The target, Putative PemK from Actinomycetes (possibly one domain of the protein): MIRGAVYRVDLGEARRGHEQRSRRYGLVLSPTDMAWSVATIVPTSTRAQPAVFRPEIELGGVPTRFLVDQLRSIDVRFLHGEPAYFLHREEFEEVEVAVSRYLGL

The starting design, an 88-residue minibinder: SEPERLTEELRSIMQQMAEEVKDDRYKGKNISAAAEAAETASPKIVIEVVRFIISKFGKNIESMSERFKELFEELIRVEKRLLAALSQ

Here is the predicted structure of the unmutated complex.
Amino acid sequence: MIRGAVYRVDLGEARRGHEQRSRRYGLVLSPTDMAWSVATIVPTSTRAQPAVFRPEIELGGVPTRFLVDQLRSIDVRFLHGEPAYFLHREEFEEVEVAVSRYLGL
Amino acid sequence: SEPERLTEELRSIMQQMAEEVKDDRYKGKNISAAAEAAETASPKIVIEVVRFIISKFGKNIESMSERFKELFEELIRVEKRLLAALSQ
């Protein structure tokens, strides 16, 4: 998995209750090039309530909110396939700033 | 080494592909961001980036410029060589 890339998240049936019935993508924040079983992601939604800590960035031309308040760690096996999108540097920095402010860093 | 050389070749091809579509708001954004991610990444991660590009552009390749099509075919060929080199 690649820091700054957006992956499709396949949480299976047992995990669908943890996400709203919006699109299921996650932006990877954890380091690239690590042989690691866990990734830290920011989930996305096209329908979640707006907030100052939920940057809005277009994914494939669709305005999408990055839910910094729902930051979570998951098994990398649930990040399926190739990346679905990559964020530009400026877009990824916007999410990084939001994460830092939300967490008080 | 041959994996490092092939990896650098893939990075160069992706940068050229990004230049070919820089004026397309959505296509340029995706490939430019992907090429950026590959600049300092390991060979295995560069392969992930290449697969993203193949997935995003494979179905619409007929609508792309002749130069882009040539770069796309070379990208696939060089990736196959890198995969073979890494499996040795």

The site centers on a target strand running from A84 to L87, flanked by loop residues E82, P83 and H88 and followed by a helix carrying R89 and E91. It extends to E58, G60 and G61 in one direction and to I2, T32 and D33 in another. The binder meets it mainly with its second and third helices.

Every structure and binding effect described here comes from computation, not measurement. Each trial makes a mutation in the binder and is compared with the baseline, the best design so far.

## Trial 1: F52L

What does F52L, in the third helix, do to the starting design? Predicted affinity is far lower. Binder F52 lies along target P83, A84, Y85 and F86, and with leucine the complex can no longer be modelled with confidence. Leucine is hydrophobic too, but it probably lacks the broad, flat face needed to cover this stretch.

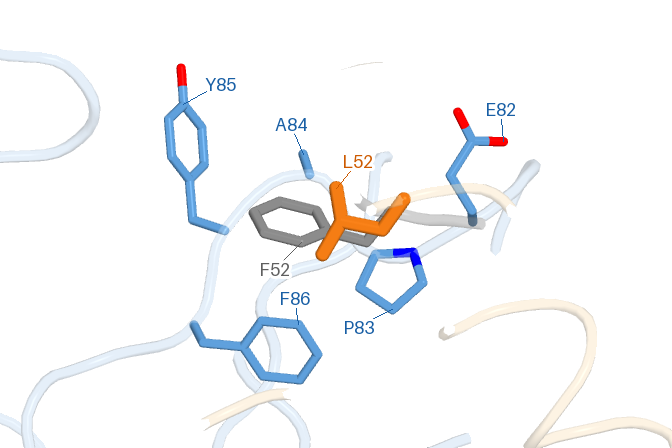
F52L beside target E82 through F86, with the old side chain gray, the new one orange and the target's residues blue. Dashes in these pictures mark polar contacts in a single prediction; the text counts only contacts that most of the models share.

## Trial 2: S55W

How does S55W fare, one turn farther along? The mutant is expected to be a weaker binder. Binder S55 touches target E82 and hydrogen-bonds to it, whereas the tryptophan version has no reliable placement. A small hydroxyl suits a carboxylate neighbor, and a bulky ring may have trouble fitting in its place.

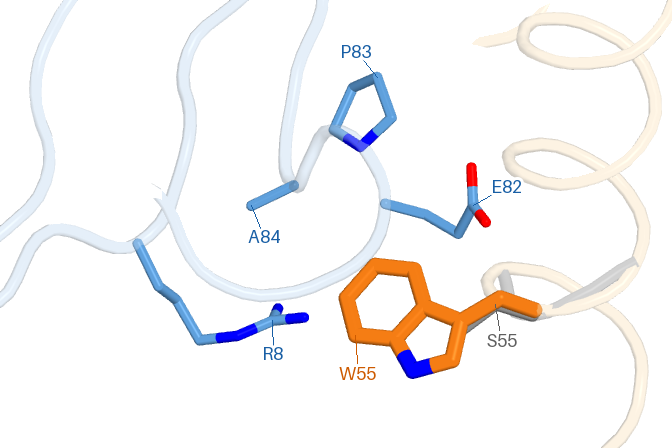
S55W with target R8, E82, P83 and A84.

## Trial 3: A33Y

And A33Y, in the second helix? Predicted binding is essentially unchanged. Binder A33 rests against target F86 and H88, while tyrosine meets F86 and L87. Binder R51 also reaches target E82, but binder R25 and K29 lose their links to target E58, and binder Y26 leaves target G61. The gains and losses may roughly cancel, and alanine stays.

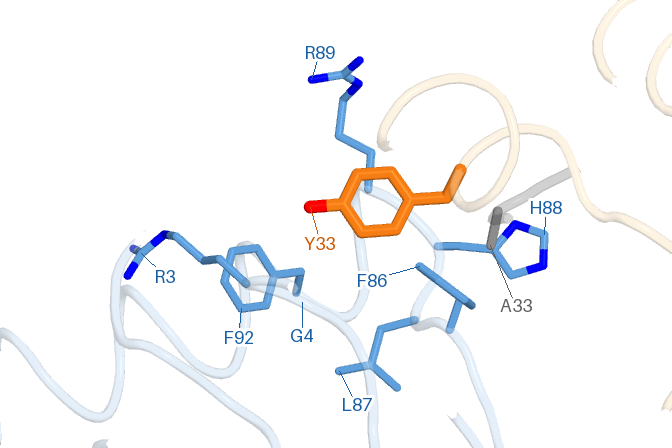
A33Y among target residues including F86, L87 and H88.

## Trial 4: I45R

What comes of I45R, in the third helix? The modelled interaction is about as strong as before. Binder I45 contacts target I2, T32 and D33. Arginine keeps I2, gives up T32 and forms a salt bridge with D33, while binder K29 and A33 lose touch with target H88. The new charge pair brings no evident net benefit, so the baseline stands.

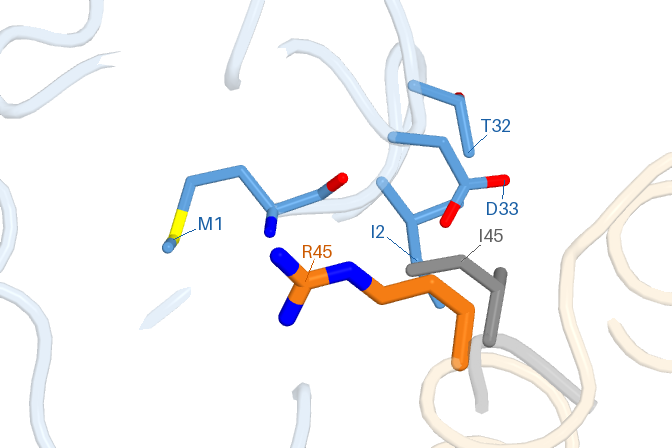
I45R with target M1, I2, T32 and D33.

## Trial 5: K56I

Where does K56I, also in the third helix, take the design? Predicted binding is reduced. Binder K56 donates a hydrogen bond to the backbone of target A84. An isoleucine side chain cannot do that, which may be why the mutant's position on the target becomes uncertain.

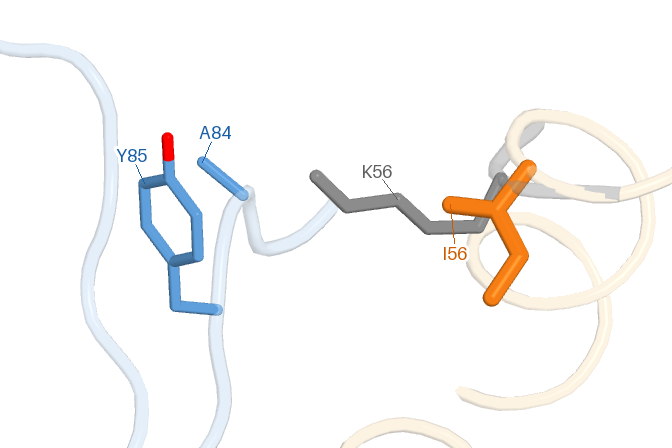
K56I near target A84 and Y85.

## Trial 6: E36D

What happens when E36D shortens an acid in the second helix? Predicted affinity hardly moves. Binder E36 forms a salt bridge with target R89, while aspartate finds no lasting partner. Binder K29 also loses its bond to the target E58 backbone, and binder A33 its contact with target H88. The salt bridge seems to contribute little in this design. The mutation is not kept.

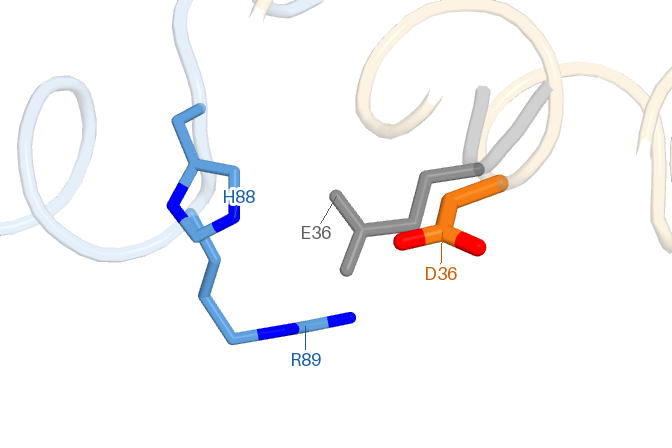
E36D with target H88 and R89.

## Trial 7: A34M

What is the effect of A34M, in the same helix? It is computed to be strongly unfavorable. Binder A34 sits against target F86, and methionine leaves no dependable model of the complex. A likely reading is that the helix approaches the ring so closely that there is room for a methyl group and little more.

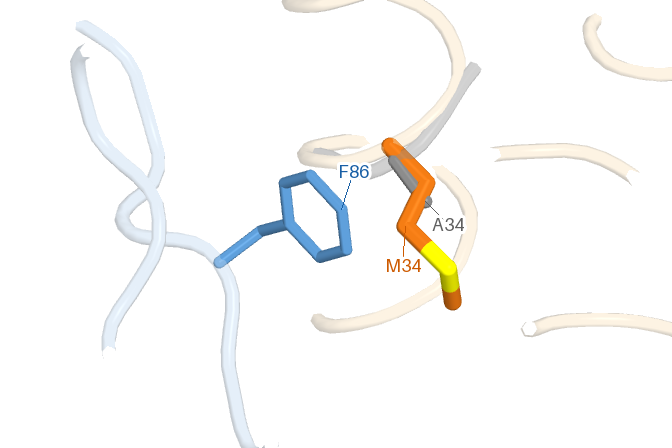
A34M next to target F86.

## Trial 8: Y26I

How does the design respond to Y26I, earlier in the second helix? The modelled interaction gets much stronger, and this mutant becomes the baseline. Like tyrosine, isoleucine lies against the target loop at G60 and G61. Glycines leave their backbone exposed, and a compact hydrophobic group may sit on it more snugly.

The visible changes are farther along the helix. Binder S32 and E36 now hydrogen-bond to target H88, and E36 also leans against that ring while giving up its salt bridge with target R89. This suggests that the helix settles into a better position.

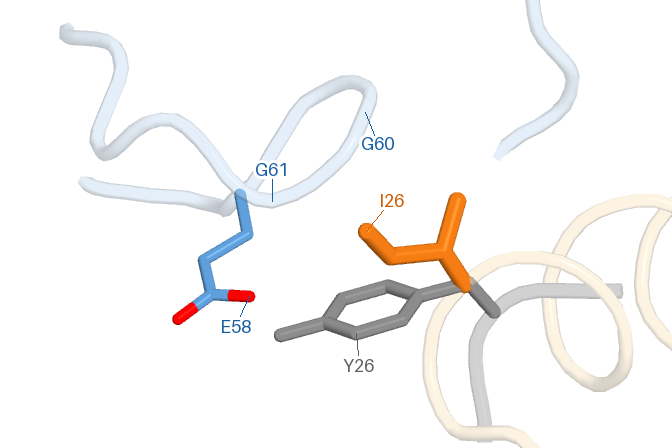
Y26I with target E58, G60 and G61.

## Trial 9: A33N

With I26 in place, what does A33N do? Predicted binding is sharply reduced. In this baseline, binder A33 touches target F86, L87 and H88. Asparagine hydrogen-bonds to the F86 backbone but loses L87, and contacts from binder K29, S32 and E36 to target H88 fall away. The new bond apparently cannot pay for the disturbance around the histidine.

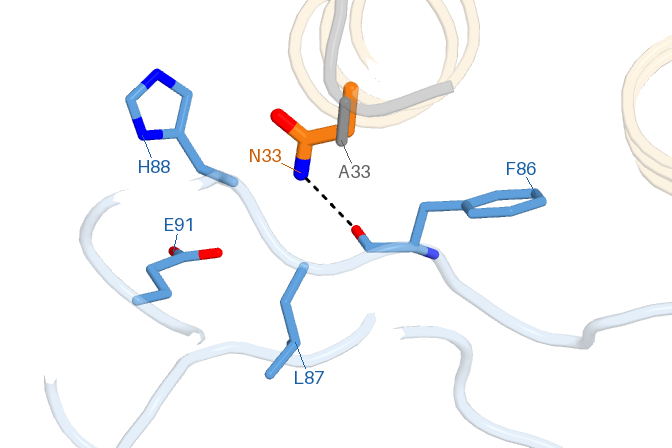
A33N with target F86, L87, H88 and E91.

## Trial 10: K56R

What about K56R, which keeps the positive charge? The result is expected to be a weaker binder. Arginine preserves the hydrogen bond from binder position 56 to the target A84 backbone, but binder F52 loses contact with target Y85. The larger head group may nudge the third helix. Taken with K56I, this suggests that both hydrogen bonding and shape matter here.

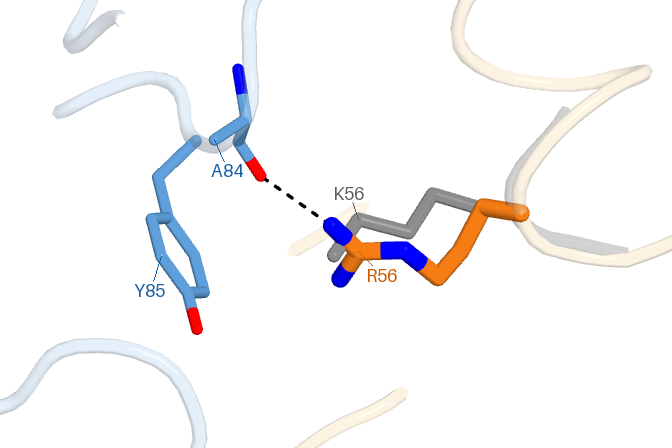
K56R near target A84 and Y85.

## Trial 11: E36K

What follows when E36K reverses a charge? Predicted affinity is much lower. Binder E36 now lies against target H88 and hydrogen-bonds to it and to the R89 backbone, while lysine holds no stable contact. Binder E48 gains a bond to target Y7, but binder S32, E39 and V49 lose their links to target H88, R89 and F86, respectively.

Aspartate also loses its contacts here, at little cost, so why the difference? Lysine may be repelled by R89, and the baseline now has bonds around H88 that it lacks when E36D is tried.

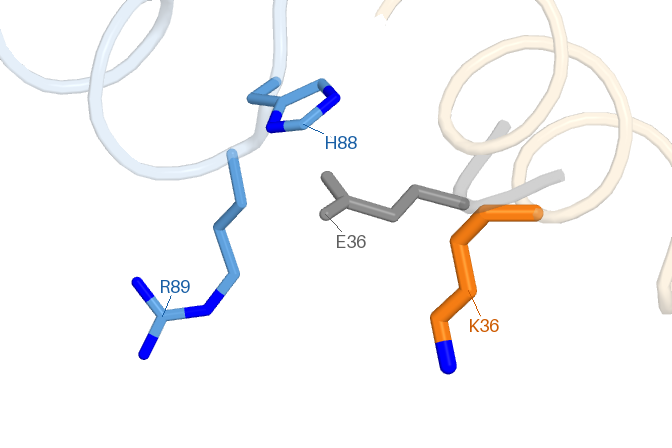
E36K with target H88 and R89.

## Trial 12: F52W

How does a larger ring fare in F52W? The modelled interaction gets far weaker. Tryptophan keeps phenylalanine's contacts with target P83 and F86 and adds a hydrogen bond to the P83 backbone, but it loses A84 and Y85. Binder S55 and K56 lose their bonds to target E82 and A84, and binder I26 leaves target G60. The extra bulk plausibly pushes the helix off the strand.

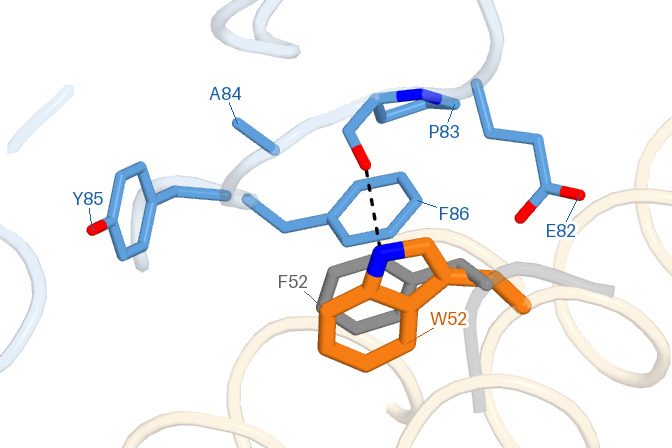
F52W beside target E82 through F86.

## Trial 13: K44R

Does K44R, in the third helix, make a difference? Predicted binding is about the same. Neither lysine nor arginine at binder position 44 keeps a steady hold on the target, and exchanging similar side chains outside the interface would be expected to matter little. Lysine is retained.

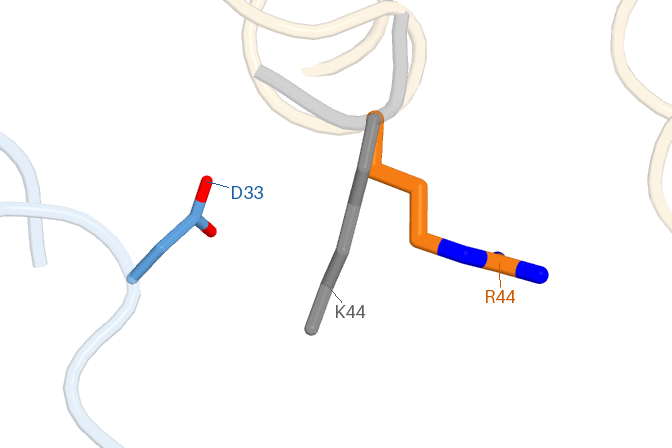
K44R with target D33.

## Trial 14: F52L

What does F52L do now that the baseline carries I26? The mutation is again computed to be highly unfavorable. Phenylalanine's spread across target P83 through F86 gives way to a complex with no trustworthy arrangement. Since both leucine and tryptophan fall short, the site seems to select for size and shape as well as hydrophobicity.

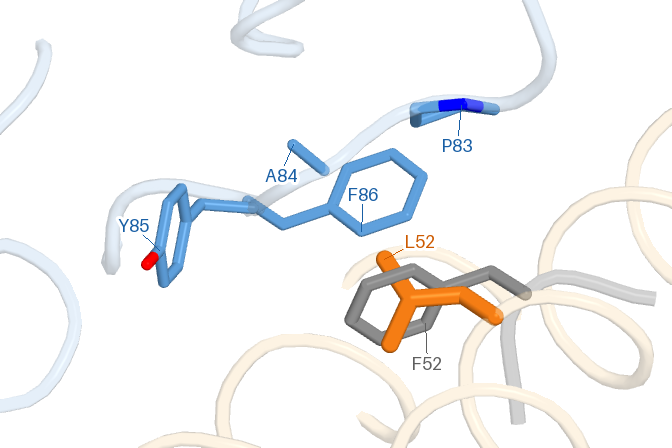
F52L with target P83, A84, Y85 and F86.

## Trial 15: I26P

What does I26P bring to the second helix? Predicted affinity is far lower. Binder I26 covers target G60 and G61, whereas proline makes no persistent contact, and a new touch between binder K44 and target D33 does not compensate. Proline reaches less far and lacks the backbone NH that helices rely on, so it may both vacate the loop and distort the helix.

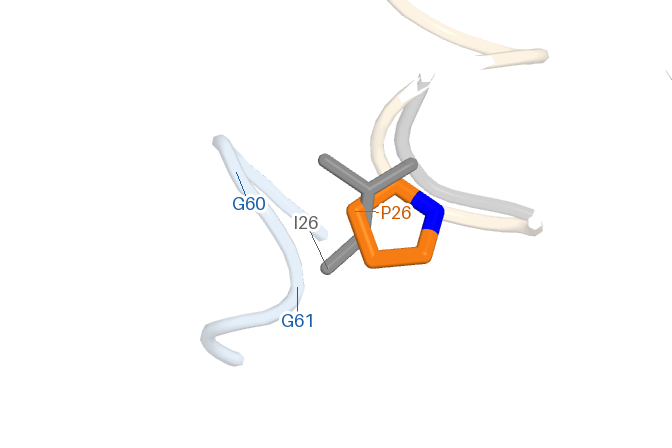
I26P near target G60 and G61.

## Trial 16: A33L

And A33L, a hydrophobic replacement in that helix? This design is expected to be a much weaker binder. Alanine's contacts with target F86, L87 and H88 are replaced by leucine's with G4 and F92, a sign that the binder has shifted. Binder R25 trades target E58 for E90, and binder I26 leaves the glycine loop. Binder E36 and S42 gain bonds to target R89 and D33, evidently not enough to make up the loss.

Size alone cannot be the reason, since the larger tyrosine is tolerated in the starting design. Side-chain shape or the presence of I26 could matter, and the contacts do not settle which.

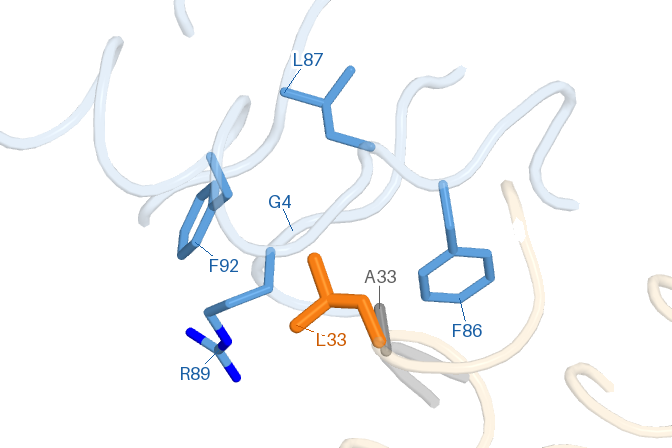
A33L with target G4, F86, L87, R89 and F92, the old binder laid onto the new pose.

## Trial 17: I45Q

What does I45Q do in the third helix? Predicted binding is greatly improved, and the mutation is kept. Binder I45 touches target I2, T32 and D33. Glutamine leaves D33 but stays against I2, and it hydrogen-bonds to T32 and the M1 backbone. Binder E48 joins in, bonding to the M1 backbone and nestling against M1 and I2. Binder E39 loses its salt bridge with target R89, and binder F52 its contact with target P83.

A neutral amide can both donate and accept hydrogen bonds, which probably suits these loops. Arginine brings no such gain, albeit in an earlier baseline, so polarity alone seems insufficient.

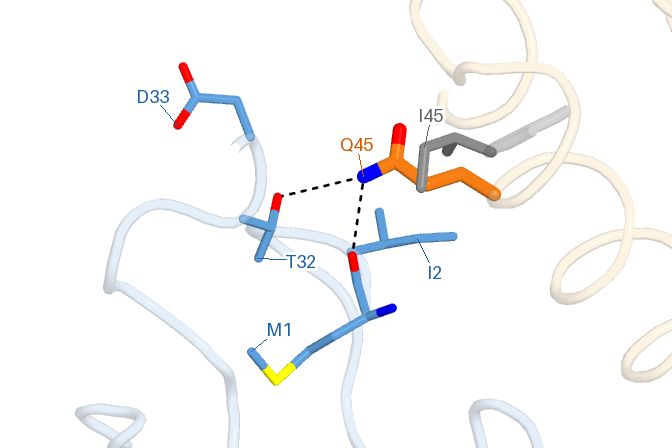
I45Q with target M1, I2, T32 and D33.

## What the target wants

The best design overall carries Y26I/I45Q. Its predicted affinity is far higher than that of the starting design, and its interface is modelled with confidence.

The final sequence: SEPERLTEELRSIMQQMAEEVKDDRIKGKNISAAAEAAETASPKQVIEVVRFIISKFGKNIESMSERFKELFEELIRVEKRLLAALSQ

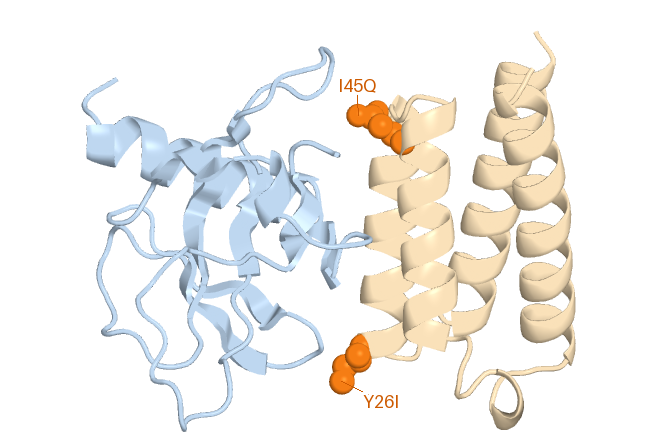
The final complex, with the target pale blue, the binder pale orange and the side chains that differ from the start as orange spheres.

The predictions favor a close fit around target F86 and its strand. That means phenylalanine at binder position 52 and alanine at 33 and 34, with binder A37 and V49 also meeting the ring. Along the edge, they favor a small hydroxyl at binder 55 for target E82 and lysine at binder 56 for the target A84 backbone.

On the flanks, they favor compact, hydrophobic isoleucine at binder 26 against the target's glycine loop, and glutamine at binder 45, supported by E48, against target M1, I2 and T32. Glutamate at binder 36 works with binder S32 to hold target H88. Binder R25 and K29 pair with target E58 and E91, though neither is tested by mutation.

The predictions argue against resizing F52, adding bulk at 34 or 55, replacing K56 with isoleucine or arginine, and placing proline at 26, lysine at 36, or asparagine or leucine at 33. In these models, a new hydrogen bond or salt bridge tends to help only when the surrounding fit largely survives.